The target is an Fe-S metabolism associated domain-containing protein from Alphaproteobacteria.

Target sequence: MDAGVGFVAYVGCGAHRIGFNRTRVVIMTFEQIKDMLAMVDAPADKLEMVMDLGAHMPPPPADAVCGDIVGCASHAEICSKGNHFYGRADSALVRGIVAIMTAMVDGRSPDEIKKMDLAGTFSALGLPLGAGRLNGVNSMIRFLQNL

Starting minibinder sequence: SRKVWLEMLKKMKDIFKKHGVSIRIQFPLLITYPQFVNQYEAKDEEELKRVSEEFVREMEQAIKDGDAENFSFNPN

Co-folded model of the target and the binder:
């Protein structure tokens, strides 16, 4: 695996490079993320998996429209192109949270996202987050539901 | 196909435990299966299950051989 390139895999077509060039690949669906986190027993292991998810989040395409998330202690942004969502963040844990939040809403229109219980869906993952991180999650929810 | 995903996820977790590897260290290998499944267009659930079991067998062999970092999977 080339250094500095995420774990975006692609299948077919004979391309040799990491999958950003040929096929947009969804790393994991939200349901897959949810099922994987549910199989992990130790809370510290859950947080480490969240950080690993963030480390494998594909970068936004150059023409995505991005907004900064106001209220996060570290830098975070969420980007969209069509109904597909992407993100960036400076801290490993926040980056993983962004990866989860974007997976949660990927493929959905703004009107569909407004109707989702994002807070309840996120809290059901059982992540041991402190108040500052939960405030960041609420800021991301507000951003996603005001598109 | 969620039933197949859950069966294979449990098998992968058991394989990691069997061979003394941590989920943290093997995370790149762990996500290879969902990436494959998300792109593989199986004709029916029986084909998806067959290919998934083959994937898990090849993954376990790569772990045994100490070559998990280079693992790739190409179904016939």
């Amino acid at each position: 695996m080339d250094a500095g390139v995420g774990f975006v895999a692609y299948v077919g077509c004979g391309a040799h490079r990491i999958g950003f060039n040929r096929t947009r690949v969804v790393i994991m669906t939200f349901e897959q993320i949810k099922d994987m986190l549910a199989m992990v027993d130790a809370p510290a292991d859950k947080l480490e998996m969240v950080m690993d998810l963030g480390a494998h989040m594909p970068p936004p395409p150059a023409d995505a429209v991005c907004g900064d998330i106001v209220g996060c202690a570290s830098h975070a942004e969420i980007c969209s192109k069509g109904n597909h969502f992407y993100g960036r963040a400076d801290s490993a844990l926040v980056r993983g949270i962004v990866a989860i939040m974007t997976a949660m809403v990927d493929g959905r229109s703004p009107d569909e996202i407004k109707k989702m219980d994002l807070a309840g869906t996120f809290s059901a993952l059982g992540l041991p987050l402190g108040a500052g991180r939960l405030n960041g999650v609420n800021s991301m929810i507000r951003f996603l539901q005001n598109l | 196909s969620r039933k197949v995903w859950l069966e294979m996820l449990k098998k992968m977790k058991d394989i990691f435990k069997k061979h003394g590897v941590s989920i943290r260290i093997q995370f790149p290998l762990l996500i290879t299966y969902p990436q494959f499944v998300n792109q593989y267009e199986a004709k029916d659930e029986e084909e998806l299950k067959r290919v998934s079991e083959e994937f898990v067998r090849e993954m376990e062999q790569a772990i045994k051989d100490g070559d998990a970092e280079n693992f790739s999977f190409n179904p016939n």

All structures and binding changes described here are computed predictions, not laboratory observations.

With L30->V in its second helix, does the binder become less sticky toward the target?

Prediction: Yes, less sticky. The binder's L30 rests against target M36, whereas the valine variant cannot be placed reliably on the target. Valine is shorter and less comfortable in a helix, so it may fail to reach the methionine. L30 stays.

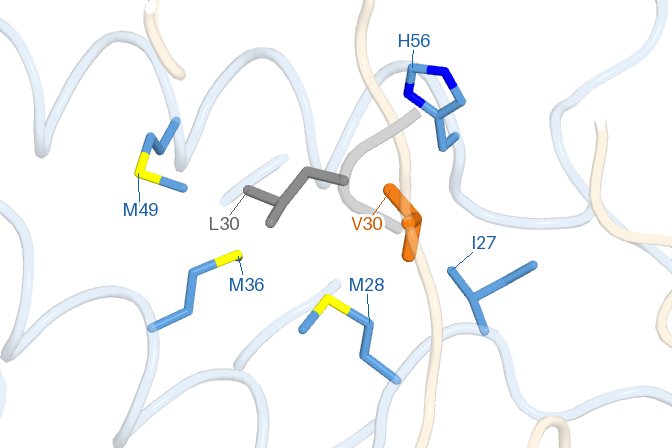
L30->V overlaid on the earlier design's pose, with the old side chain gray, the new one orange, and target residues including M28, M36 and M49 blue. In every panel, a dashed line is a polar contact in that particular model; some don't hold up in repeat predictions, and the text doesn't count them.

Does the I31->K variant bind the target more tightly than the starting design does?

Prediction: No, less tightly. I31, in the binder's second helix, lies against target H56. With lysine there is no dependable bound arrangement to inspect, but a charged, flexible side chain is probably a poor replacement for compact nonpolar packing.

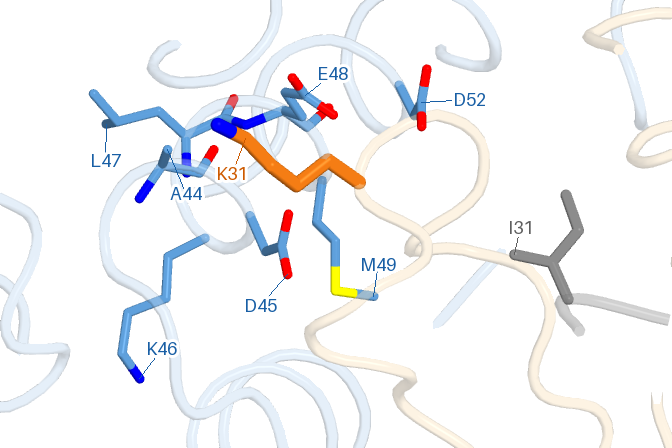
I31->K overlaid on the earlier design's pose, with target residues including D45, E48, M49 and D52.

Does P28->L hurt the binder's binding?

Prediction: No, it helps greatly. P28, in the binder's second helix, has no stable contact, and leucine only grazes target R24 and H56. The binder shifts, however: its W5 now meets target M28 and its I31 meets target R24, while its L6 leaves target D35. Proline cannot donate a helical backbone hydrogen bond, so the gain may owe more to a better formed helix than to leucine's own contacts. This variant becomes the best design so far, and later steps carry L28.

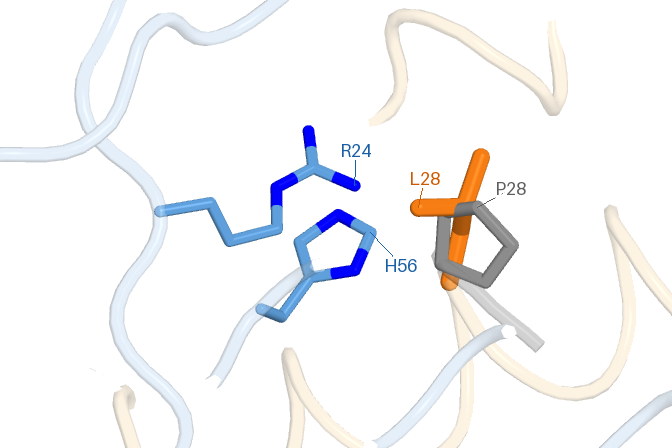
P28->L beside target R24 and H56, with the old binder overlaid on the new pose.

With L28 in place, does I31->K make the binder less sticky?

Prediction: Yes, much less sticky. Here the binder's I31 nestles against target R24, V26 and H56. Lysine instead forms a salt bridge with target D52 and a hydrogen bond to H56. The binder moves and picks up some contacts, but its W5, F16 and I23 lose target M28, M39 and E48, respectively. The new polar bonds apparently cannot repay the lost packing, so I31 stays.

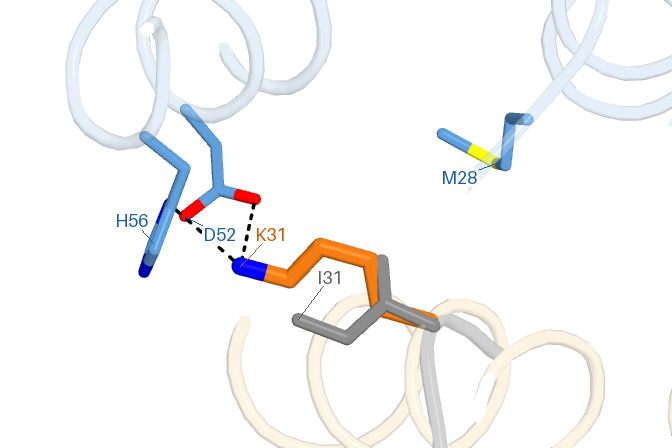
I31->K with target M28, D52 and H56, the old binder overlaid on the new pose.

Does the R2->K variant bind more tightly than the best design so far?

Prediction: No, about as tightly. R2, in the binder's first helix, forms a salt bridge with target D35. Lysine keeps the charge but finds no lasting partner, while binder L6 regains contact with D35. The bridge seems dispensable, though the substitution brings no gain and is not kept.

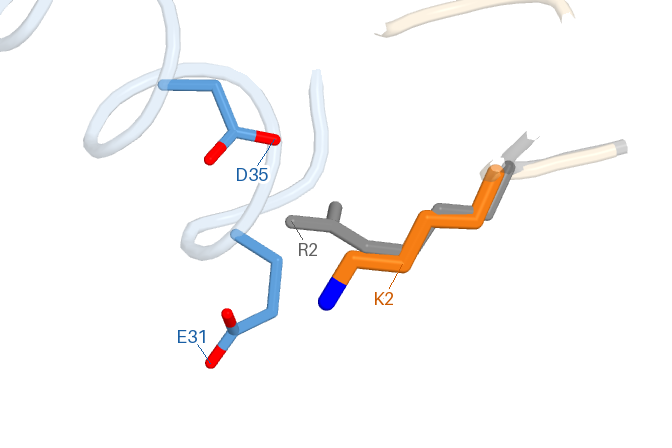
R2->K with target E31 and D35.

Does L9->D hurt binding?

Prediction: Yes, it hurts badly. L9, in the binder's first helix, sits against target D35 and M39, and the aspartate variant has no reliable placement. Aspartate probably costs twice, removing a nonpolar partner for the methionine and bringing a negative charge close to another. L9 stays.

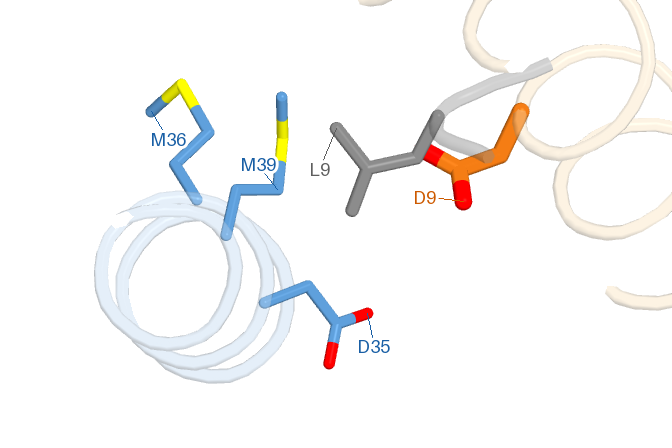
L9->D with target D35, M36 and M39.

With Q26->L, does the binder become less sticky toward the target?

Prediction: Yes, less sticky. Q26, in the binder's second helix, only brushes target M39 and M49, and leucine touches target V40 and M49 just as lightly. The binder shifts, separating its W5 from target M28, its F27 from target M49 and its I31 from target R24. Added hydrophobicity here seems to disturb more packing than it supplies, so Q26 stays.

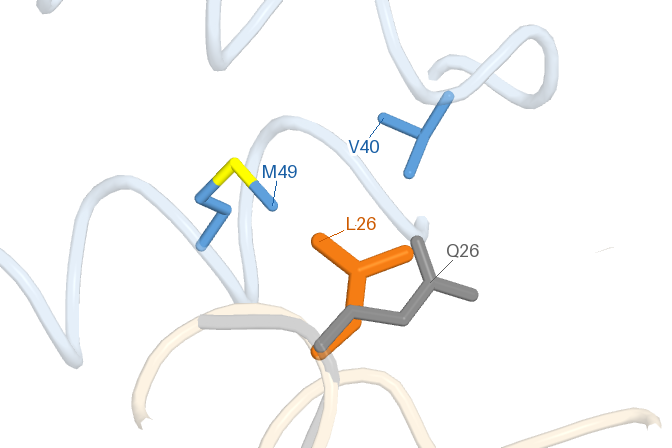
Q26->L with target V40 and M49, the old binder overlaid on the new pose.

Does the A42->P variant bind more tightly than the best design so far?

Prediction: No, about as tightly. Position 42 lies in a binder loop, where neither residue holds a contact with the target. A loop away from the interface can plausibly accommodate proline more easily than a binding helix can. The substitution is not kept.

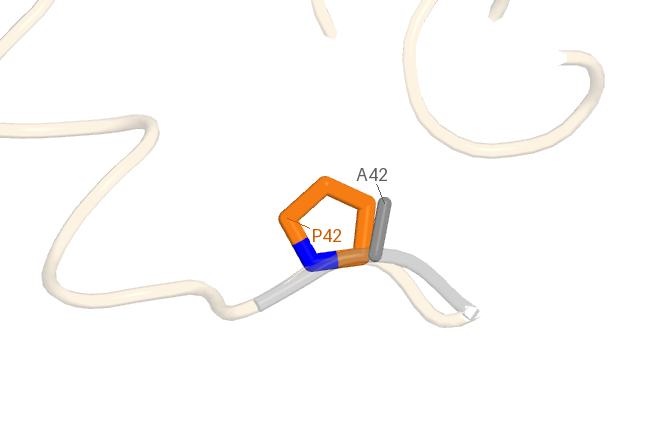
A42->P with the old binder overlaid on the new pose and no target residue near enough to draw.

Does W5->E hurt binding?

Prediction: Yes, it hurts severely. W5, in the binder's first helix, spreads across target M28, Q32 and D35 and hydrogen-bonds to D35. Glutamate keeps none of this, and the binder shifts, with its I31 losing target R24 and H56. Contacts gained elsewhere do not appear to replace the broad indole ring, and repulsion from target D35 may add to the cost. W5 stays.

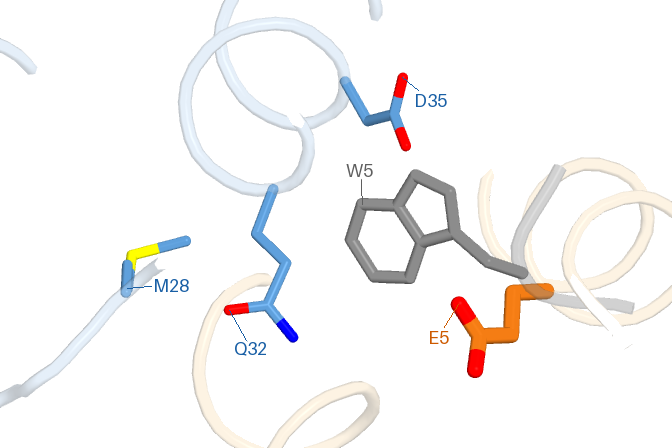
W5->E with target M28, Q32 and D35.

With P34->W, does the binder become less sticky?

Prediction: No, about equally sticky. P34, in the binder's second helix, leans on target M28. Tryptophan reaches target I27, M28 and Q32 and hydrogen-bonds to the I27 backbone. Meanwhile, binder W5 loses target M28 and binder I31 loses target H56. The gains and losses may cancel, and this step is not carried forward.

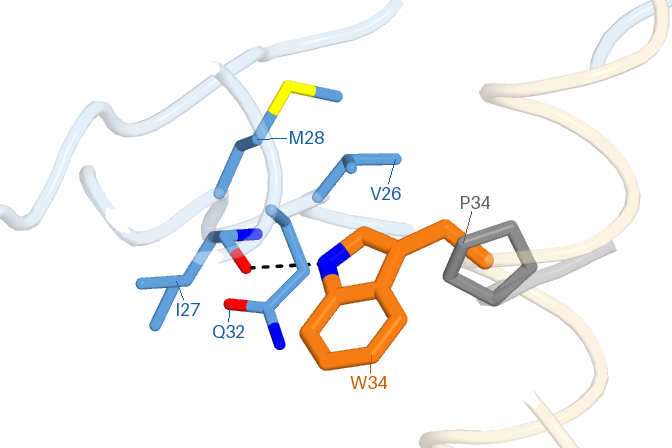
P34->W with target V26, I27, M28 and Q32, the old binder overlaid on the new pose.

Does the Q35->R variant bind more tightly than the best design so far?

Prediction: No, about as tightly. Q35, in the binder's second helix, rests on target I27, which arginine only skims. Binder I31 takes up contact with I27, and binder N38 gains a hydrogen bond to the backbone of target V26, perhaps compensating. Q35 is retained.

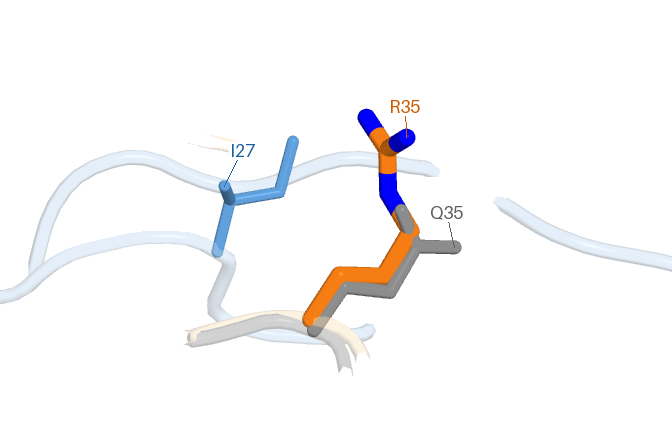
Q35->R with target I27, the old binder overlaid on the new pose.

Does E69->D hurt binding?

Prediction: No, binding is essentially unchanged. E69, in a binder loop, makes only glancing contact with target R24, and the shorter aspartate has no consistent contact. That touch seems to contribute little. The substitution is set aside.

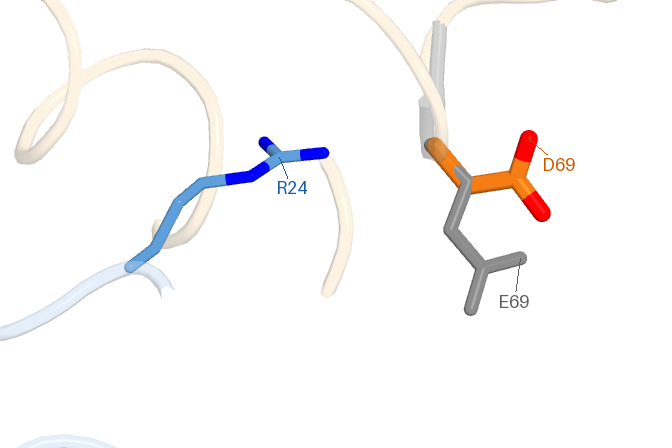
E69->D with target R24, the old binder overlaid on the new pose.

With W5->Q, does the binder become less sticky toward the target?

Prediction: Yes, far less sticky. Glutamine holds none of tryptophan's contacts with target M28, Q32 and D35. As the binder moves, its L9 also loses target D35 and its F16 loses target M39. Because neutral glutamine and charged glutamate both fare poorly, loss of the ring is a likelier shared cause than charge. W5 stays.

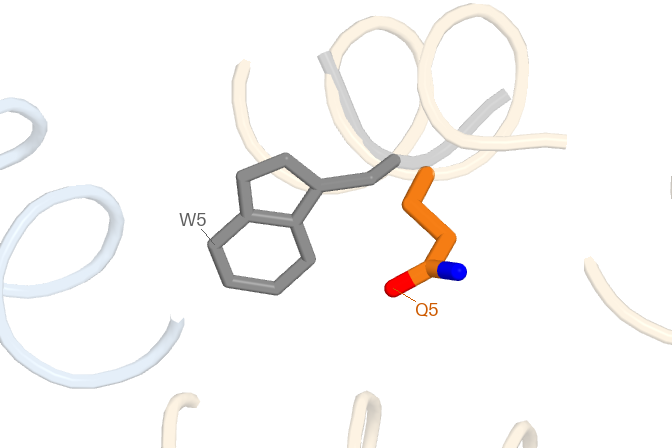
W5->Q with the old binder overlaid on the new pose and no target residue near enough to draw.

Does the F71->I variant bind more tightly than the best design so far?

Prediction: No, less tightly. F71, in a binder loop, grazes target R24, while isoleucine grazes target G4, V5 and G6. The repositioned binder gains contacts with target I18 and F20, but its W5 and L9 lose target M28 and M39, respectively. The light contacts at position 71 do not explain the result, so the effect may be indirect. F71 stays.

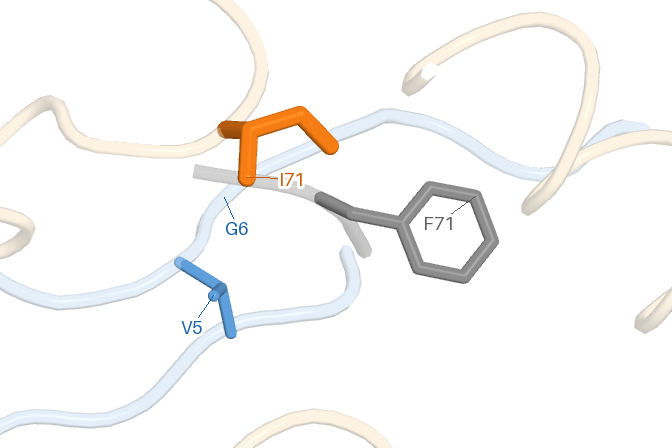
F71->I with target V5 and G6, the old binder overlaid on the new pose.

Does P34->A hurt binding?

Prediction: No, it helps. Alanine keeps proline's contact with target M28. Binder I31 trades target R24 for I27 and M28, and binder L6 returns to target D35. Removing proline may let the second helix settle better, a benefit that tryptophan's bulk could have offset at this position. The variant with L28 and A34 becomes the best design so far.

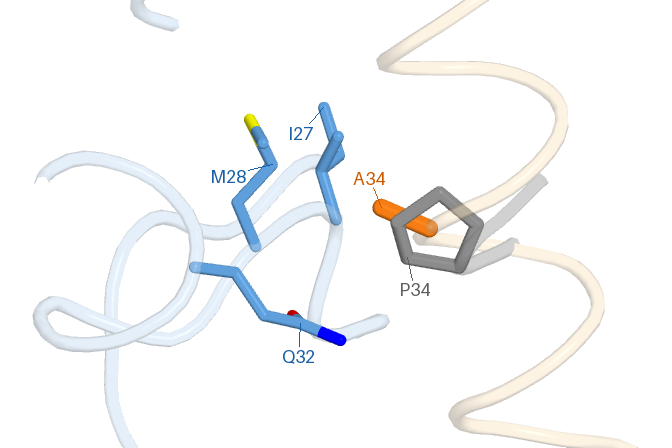
P34->A with target I27, M28 and Q32, the old binder overlaid on the new pose.

With Q39->T added, does the binder become less sticky?

Prediction: No, about equally sticky. Q39, in the binder's second helix, lies against V25 on a target strand, which the shorter threonine scarcely reaches. Close packing there appears to matter little. The substitution is not kept.

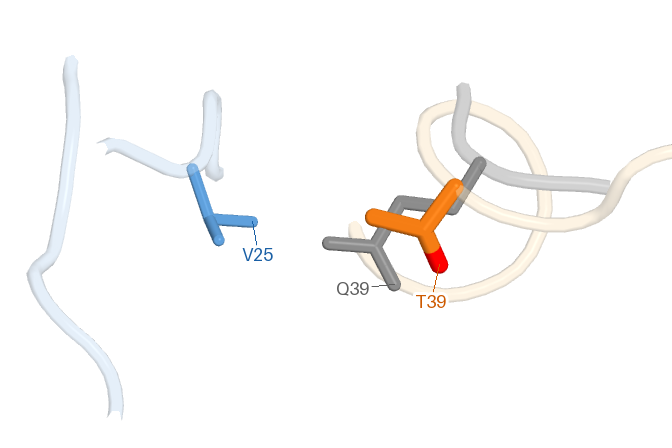
Q39->T with target V25.

With both L28 and A34 present, does the I31->K variant bind more tightly than the best design so far?

Prediction: No, less tightly. The binder's I31 now fits against target I27, M28 and H56. Lysine keeps only M28 of these and again forms a salt bridge with target D52. The binder shifts, its F16 losing target M39 and its I23 losing target E48 and M49. Lysine falls short in every background tried, which suggests a preference for nonpolar packing here. I31 stays.

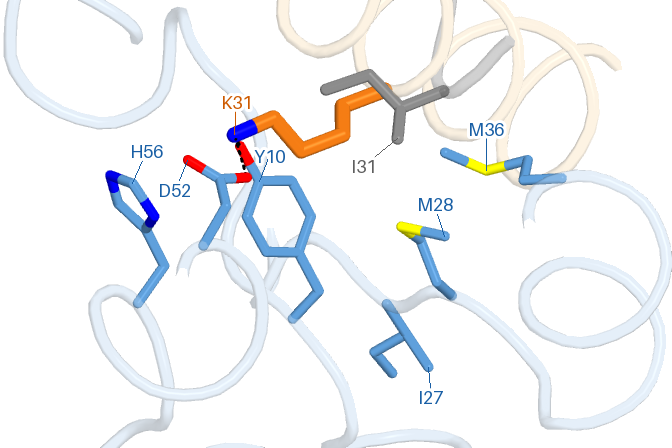
I31->K with target residues including I27, M28, D52 and H56.

Does E54->R hurt binding?

Prediction: No, binding is essentially unchanged. Position 54 is in the binder's third helix, and neither side chain engages the target, which probably explains why reversing the charge is tolerated. The substitution is not kept.

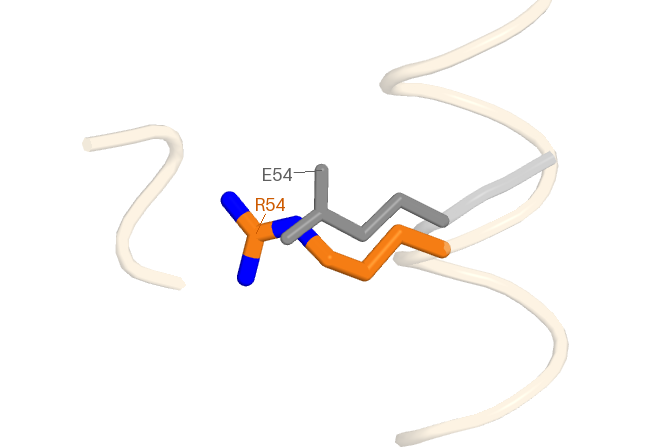
E54->R with no target residue near enough to draw.

The best design overall carries P28->L + P34->A. It is predicted to bind far better than the starting design, and its interface is modelled with confidence.

Final sequence: SRKVWLEMLKKMKDIFKKHGVSIRIQFLLLITYAQFVNQYEAKDEEELKRVSEEFVREMEQAIKDGDAENFSFNPN

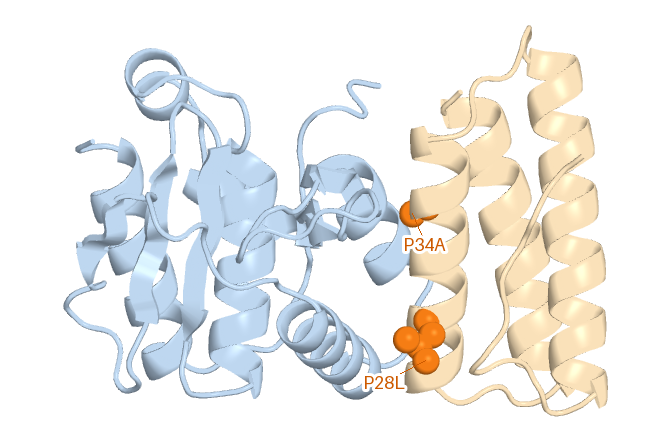
The whole final complex, with the target pale blue, the binder pale orange and the side chains from P28->L + P34->A as orange spheres.

Against this target, the predictions favor two helices that lay nonpolar side chains over its methionines M28, M36, M39 and M49. On the binder's first helix, they favor tryptophan at position 5, against target Q32 and D35, and leucine at 9, against target D35 and M39. On the second, they favor leucine at 30, reaching target M36 and M39, and isoleucine at 31, against target I27, M28 and H56. Helix-friendly replacements for proline also do well: leucine at binder position 28 and a small alanine at 34, where tryptophan brings no gain.

The modelled interface also includes packing by binder F16, I23 and F27, a salt bridge from binder K13 to target D41, and hydrogen bonds from binder N38 to target Q32 and the I27 backbone, although no step tests these positions.

The predictions tolerate the substitutions tried at binder positions 2, 35, 39, 42, 54 and 69. They disfavor glutamate or glutamine at 5, aspartate at 9, leucine at 26, valine at 30, isoleucine at 71, and lysine at 31, even when that lysine gains a salt bridge.